# Designing a nanobody against a DUF4360 domain-containing protein

The target is a DUF4360 domain-containing protein from Pseudomonadota: MKYIPLLLTSAFLAACNGSATVSVDIEIEDLLFTDLTYDDLPFSDVSINGATFSGSGCPAGSGDMIVSPDKKSISVLLDDYIVDAGDGSGLVNRSKCDIAISLDIPEGYRAILMDADYRLAVDLTEGSLAEFTRQYFFSGGKSETFQDSWSGKLENLEVELPDRLGAYGGSLSECGQDVIFRSKTSLYASVPHDGETAFIAVDSLDFKSSAQFDYYLDYVVCD

The starting nanobody, numbered sequentially rather than by an antibody scheme: QVQLVESGGGLVQAGGSLRLSCAASGFTDTPFKMAWYRQAPGKEREWVAAIWRYRGYTKYADSVKGRFTISRDNAKNTVYLQMNSLKPEDTAVYYCYVRGDGDYWGQGTQVTVSA

Structure prediction before any mutation:
Amino acid sequence: MKYIPLLLTSAFLAACNGSATVSVDIEIEDLLFTDLTYDDLPFSDVSINGATFSGSGCPAGSGDMIVSPDKKSISVLLDDYIVDAGDGSGLVNRSKCDIAISLDIPEGYRAILMDADYRLAVDLTEGSLAEFTRQYFFSGGKSETFQDSWSGKLENLEVELPDRLGAYGGSLSECGQDVIFRSKTSLYASVPHDGETAFIAVDSLDFKSSAQFDYYLDYVVCD
Amino acid sequence: QVQLVESGGGLVQAGGSLRLSCAASGFTDTPFKMAWYRQAPGKEREWVAAIWRYRGYTKYADSVKGRFTISRDNAKNTVYLQMNSLKPEDTAVYYCYVRGDGDYWGQGTQVTVSA
């Protein structure tokens, strides 16, 4: 026991103390490694340099951004992104949020937007309508547009709304250099007359004070 | 059972202030929207102010903007209307409205503003 040079090996186990041990708990190491440097991620060279916000739904300076360590997930947090109609305040109202995210991508690569996720709160009385429109593109690239609407009587409806761009090959950036991802969204609410109301908001996953947009990216080799 | 209890109405001189309260009970979750409406004699009921459960989201009728403030205490499920710089044309019965699981109205509280 005293010599152990190893175990574990730990491989299998253990062990013990020593040394040995092997295992499970700690030291089954010599079975686990291949060369990680070989695939040491282009993400370490990706920079997400910031976001700018504009529009009545996200005025300048009103938002925040959280980026995952692998640079494949971006969460944008807003104070409020809400529109309502009715109650004598107007029959039709709209709010917009334009987000620009600056990325620095290593030479030989381009970004792809794969998916975007939203959570919405919708409340409509009889004959009322709400819509949410989303447009995505990298500057100089092709845009993708999604639209969803709700009508009729809906009480406090919570909606999880995915845009699955990956099924279409994704939205692609130009190769390398500084690229700008753009997300242009709008919320719309309307009522047939002042006796009715409409409400739609982009909400956070925990239904608290912040709106949250989640973007999922990938990075591919240029050709 | 949902119950709405309004209070705070009364007689006040022009330029004065009142604070209306509406305590809501019987809801399982925080109500989605709370609002105040008013009805003057011989007129139709009109919307005054609304507050949603989303922090900071409020709206006011043009006739009361800058003078009235709506607020809510979610721990007590209570909505308030602070009415400042009151005018004789603010004289009305004020009704609390709550939207959650259904639509609910209070019985109304009288506000009278004398010249």

However plausible they seem, all structures and binding effects here are computed predictions, not measurements.

## 1. Y57I

The binder's Y57, in CDR2, rests against target I82, D84 and F199 and hydrogen-bonds to D84. Isoleucine is predicted to be very harmful, and no reliable pose emerges. It probably cannot replace the broad ring and its hydroxyl.

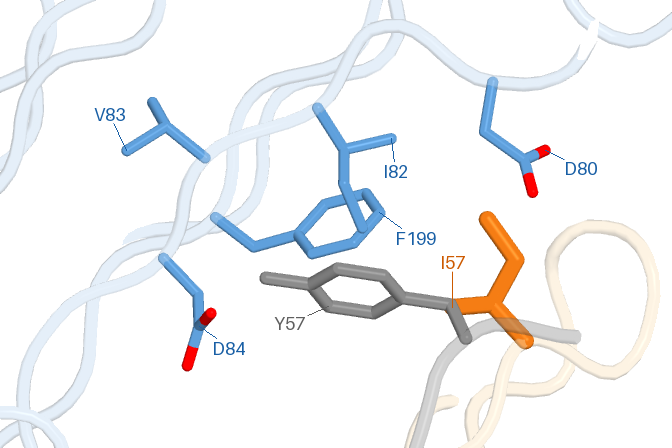
Y57I near target I82, D84 and F199, with the old side chain gray, the new one orange and target residues blue. Here and below, any dashes link polar atoms that lie close in one sampled model; the description keeps to bonds found in a majority of the models.

## 2. F32I/R53L/Y54N

In CDR1, F32 lies against target D123 and F199. In CDR2, R53 hydrogen-bonds to target N156, and Y54 contacts target I82, F199 and D203.

Predicted binding is much weaker. With no dependable pose and three simultaneous changes, no one substitution can be blamed.

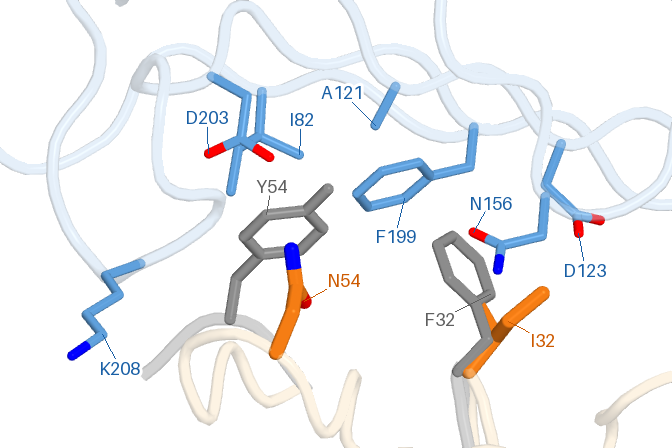
Y54N and F32I overlaid on the earlier pose, near target I82, D123 and F199.

## 3. R53N/Y54V/R55G

This candidate replaces R53 and Y54 differently, along with R55, which only grazes target D80 and S209. It is predicted to bind better and becomes the incumbent.

N53 has no steady partner, V54 keeps target F199, and G55 remains peripheral. Binder W52 also loses contact with target D84. These losses do not explain the gain, though smaller side chains may let CDR2 settle more easily.

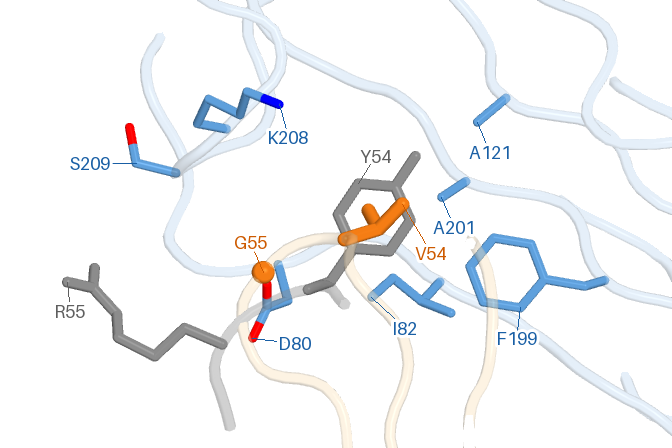
Y54V and R55G near target D80, F199 and S209.

## 4. W52Y

W52, in CDR2, sits against target F199. Tyrosine is expected to help, and it is carried forward.

Y52 keeps that contact, while binder K59 gains a hydrogen bond to the backbone of target G86. The smaller ring may allow a closer approach to that target loop.

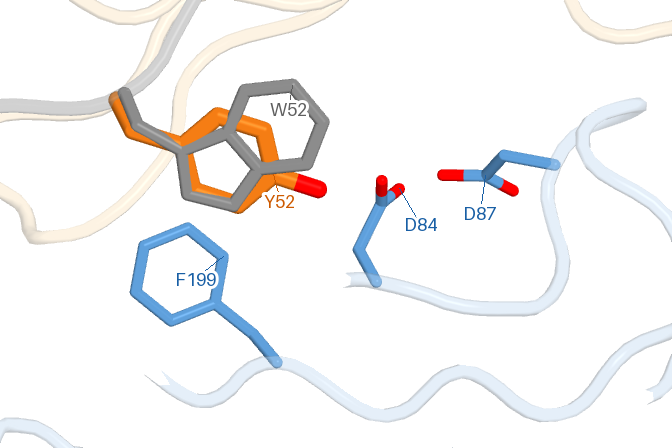
W52Y near target D84, D87 and F199.

## 5. K33Y/G55K

K33, in CDR1, forms a salt bridge with target D87, while G55 just brushes target D80. The pair is expected to hurt, so the incumbent stays.

Y33 offers D87 only a hydrogen bond. K55 reaches target D203 and the backbone of D79 and S209, but binder G102 loses its backbone hydrogen bond to target E155. The new contacts may not repay the lost charge pair.

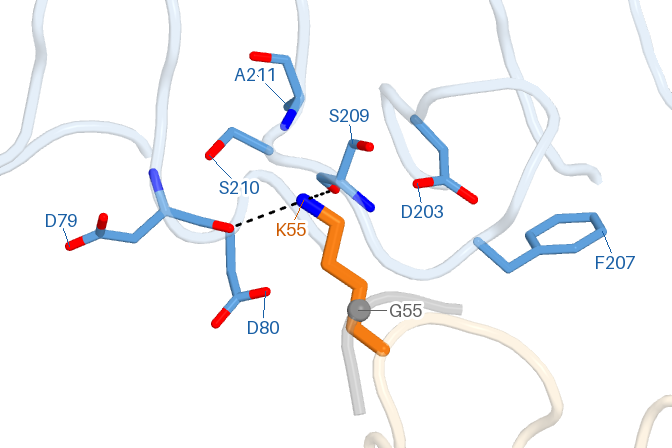
G55K near target D79, D203 and S209.

## 6. K33Q/G55E

The same positions change again, one paired with target D87 and the other near target D80. This candidate is predicted to bind far worse and has no trustworthy pose. Removing a positive charge and adding a negative one plausibly both suit this acidic surface poorly.

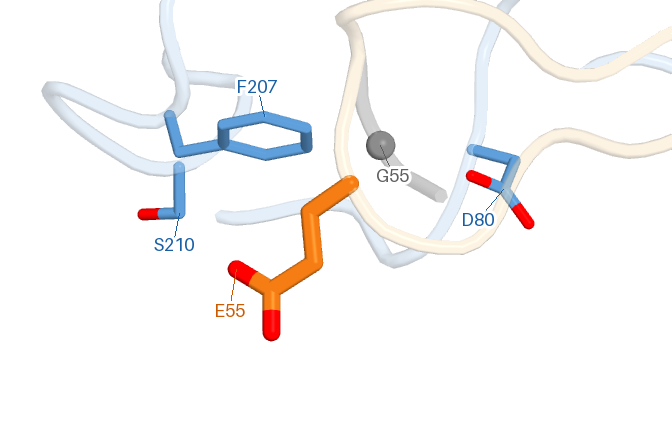
G55E near target D80, F207 and S210.

## 7. R99K

R99, in CDR3, lies against target D123 and forms a salt bridge with it. With lysine, predicted binding is weaker.

The salt bridge survives, but the packing goes, as does the bond from binder G102 to target E155. Charge alone seems insufficient here, perhaps because arginine's flat tip offers more surface and more hydrogen-bond donors.

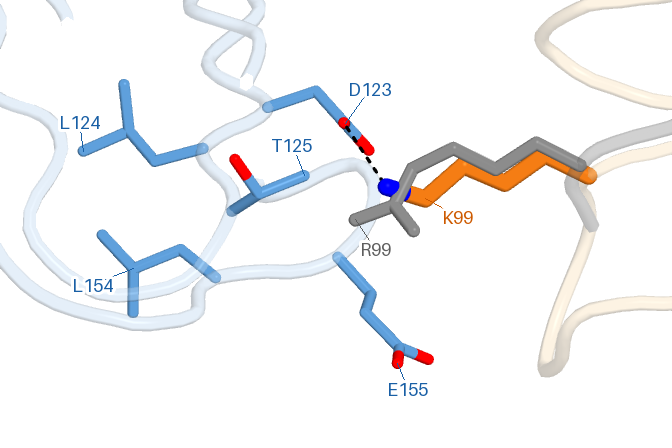
R99K near target D123, T125 and E155.

## 8. K33Y/V54I/G55K

Candidate 5's substitutions at the positions facing target D87 and D80 return, joined by a change to V54, which touches target F199. The combination is predicted to be harmful.

I54 keeps F199 and K55 meets target D203, but Y33 again reduces the salt bridge to a hydrogen bond. Isoleucine at 54 does not rescue the pair.

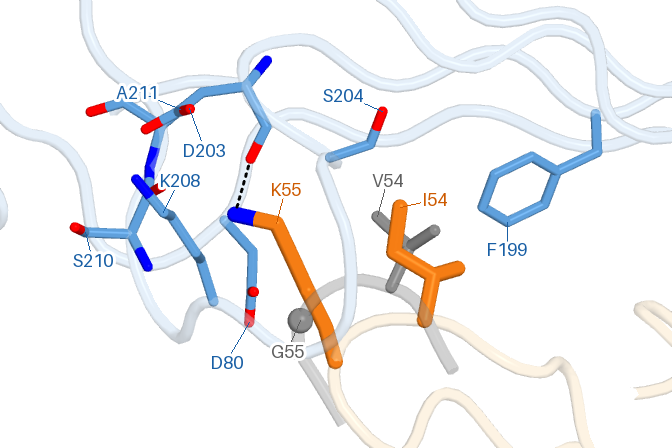
G55K and V54I near target D80, F199 and D203.

## 9. F32G/Y57F

F32 now contacts target D123, N156 and F199, and Y57 still covers target I82, D84 and F199. Changing both is expected to hurt badly.

G32 only skims N156. F57 keeps the ring contacts but cannot hydrogen-bond to D84, and binder Y37 loses its bond to target D87. Either the vacated space or the missing hydroxyl could be responsible.

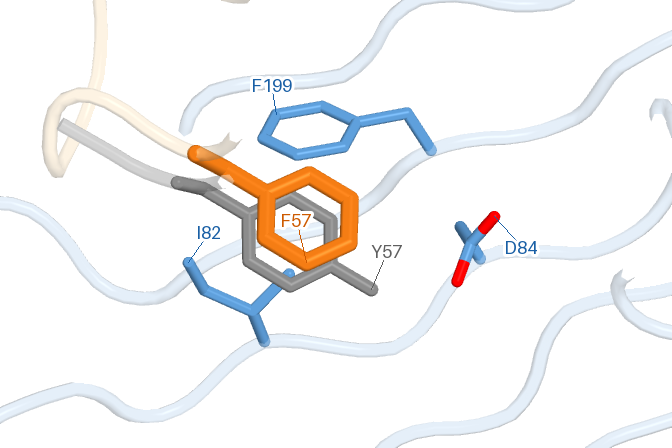
Y57F near target I82, D84 and F199.

## 10. K33R

Arginine replaces the lysine paired with target D87. This is predicted to be harmless, but with no clear gain the incumbent stays.

R33 keeps the salt bridge, and binder K59 adds contact with D87. Either positive side chain appears to serve.

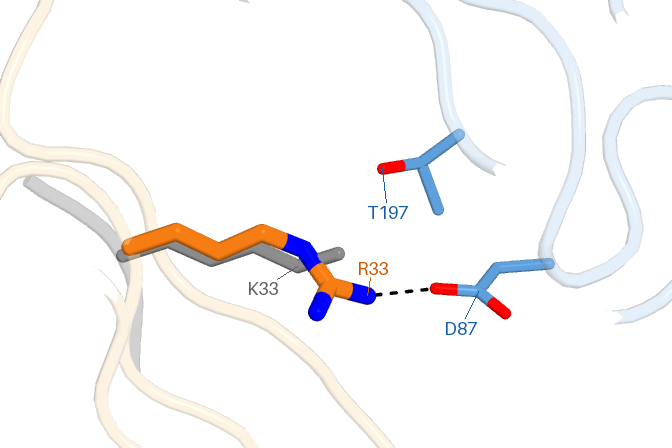
K33R near target D87 and T197.

## 11. F32I/K33R

Here the substitution opposite target D87 accompanies a change to F32, the ring against target D123, N156 and F199. Predicted binding is stronger, and both substitutions enter the incumbent.

I32 keeps those partners, adds target A121 and L157, and makes a backbone hydrogen bond to N156. R33 retains the salt bridge, while binder V54 shifts from target F199 to A201 and Y37 loses its bond to D87.

Since K33R alone made little difference, F32I probably supplies the gain, its branched shape fitting better than a flat ring. Its presence in candidate 2 shows how companions can mask a useful substitution.

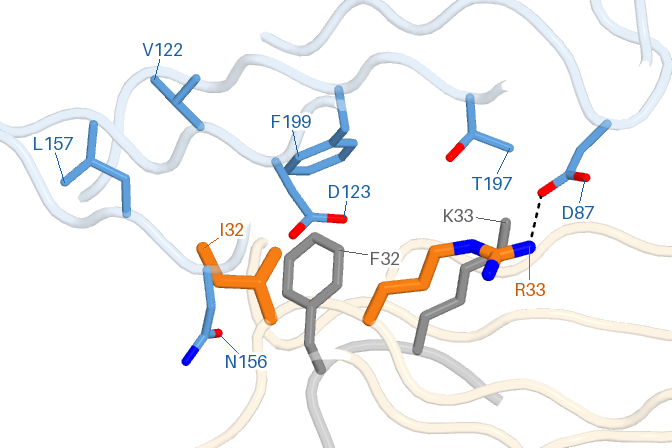
F32I and K33R near target D87, N156, L157 and F199.

## 12. Y52H/D103N

Y52 touches target F199. D103, in CDR3, forms a salt bridge with target K153 but also sits near the like-charged target E155.

The candidate is predicted to bind much worse, with no credible pose. Any relief from repulsion may be outweighed by the lost salt bridge, a more polar ring at 52, or both.

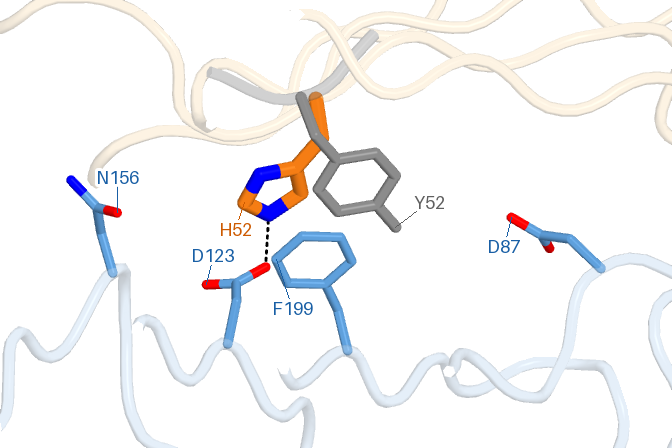
Y52H near target D87, N156 and F199.

## 13. R33Y

This candidate changes only R33, the salt-bridge partner of target D87. It is predicted to be very harmful.

Y33 makes just glancing contact with target D87 and D123. This isolates the position and supports the idea that losing its charge hurt candidates 5, 6 and 8.

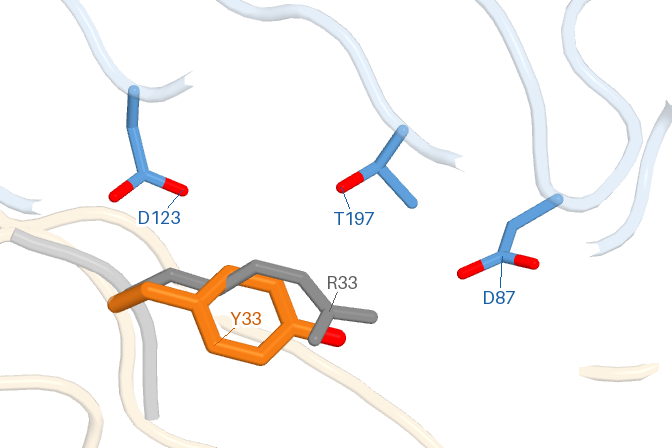
R33Y near target D87, D123 and T197.

## 14. Y52I/K59N/R99T

Y52 meets target F199. K59, in CDR2, forms a salt bridge with target D84 and hydrogen-bonds to S89 and the G86 and D87 backbone. R99 now pairs with target D123 and E155, touches T125 and hydrogen-bonds to T197.

Predicted binding is far weaker, and the pose is uncertain. Losing a ring and two well-connected positive charges is the likely cause, though their shares are unknown.

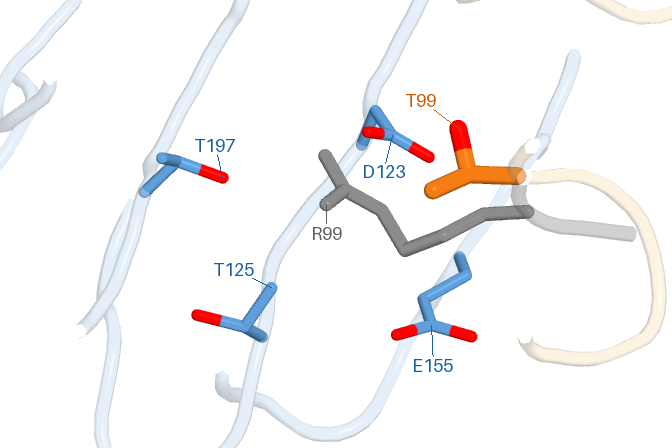
R99T overlaid on the earlier pose, near target D123, T125, E155 and T197.

## 15. R33S/R99G/G102I

R33 pairs with target D87 and R99 with target D123 and E155, while G102 in CDR3 now only brushes E155. These substitutions are expected to hurt severely, and no convincing pose is found. Removing both arginines could account for that, leaving the effect of I102 unclear.

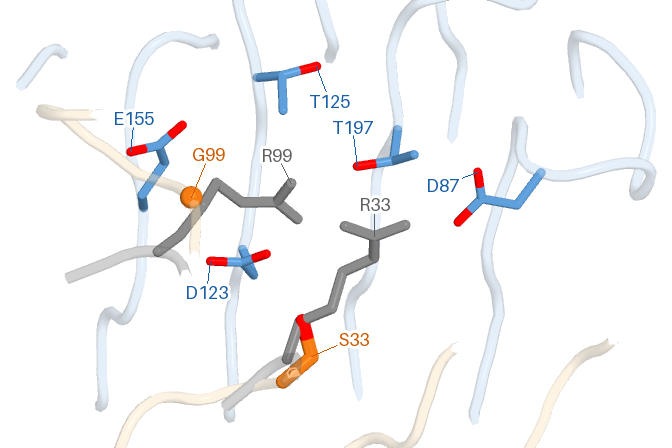
R99G and R33S overlaid on the earlier pose, near target D87, D123 and E155.

## 16. T30A/G100L

T30 in CDR1 grazes target N156, and G100 in CDR3 grazes target E155 and N156. Predicted binding is about the same, so the incumbent stays. A30 and L100 remain just as marginal, which suggests that these positions contribute little.

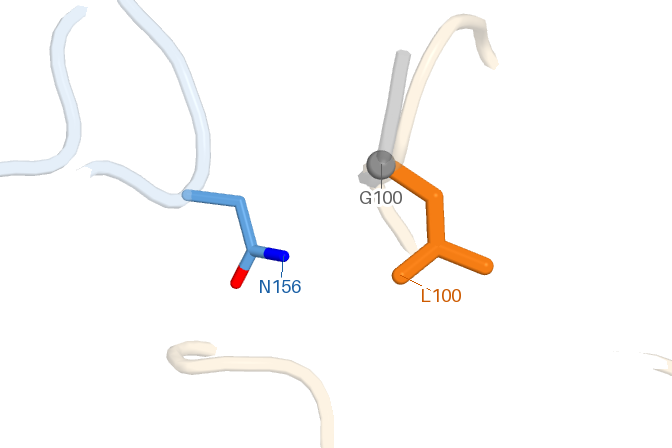
G100L near target N156.

## What this target wants

The best design is candidate 11, which carries F32I/K33R/W52Y/R53N/Y54V/R55G. It has a confidently modelled interface and is predicted to bind far better than the start.

Its sequence: QVQLVESGGGLVQAGGSLRLSCAASGFTDTPIRMAWYRQAPGKEREWVAAIYNVGGYTKYADSVKGRFTISRDNAKNTVYLQMNSLKPEDTAVYYCYVRGDGDYWGQGTQVTVSA

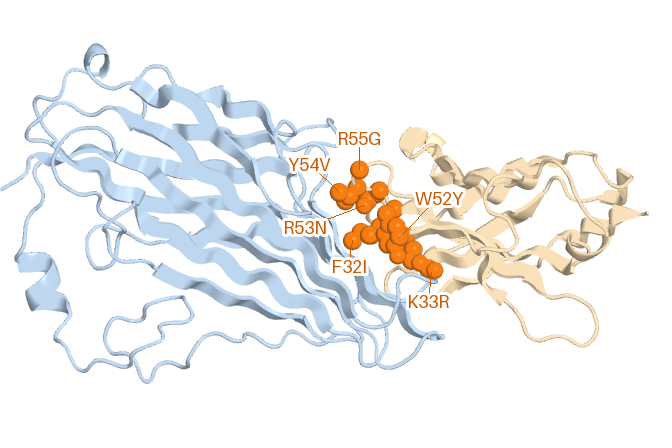
The final complex, with the target pale blue, the binder pale orange and the changed side chains as orange spheres.

The predictions favor hydrophobic contact around target F199 and its neighboring strands. On the binder, that means isoleucine at 32, tyrosine over tryptophan at 52, and tyrosine at 57, whose hydroxyl also reaches target D84. The compact N53/V54/G55 stretch is favored as a group.

Around that patch, they favor positive charges facing the target's acids: lysine or arginine at binder position 33 for D87, and arginine at 99 for D123 and E155. Binder K59 and D103, paired with target D84 and K153, look worth keeping, although neither was changed alone.

They argue against tyrosine at binder position 33, isoleucine at 57 and even the conservative lysine at 99. More broadly, the predictions discourage giving up an established salt bridge for extra contacts at the edge of the interface.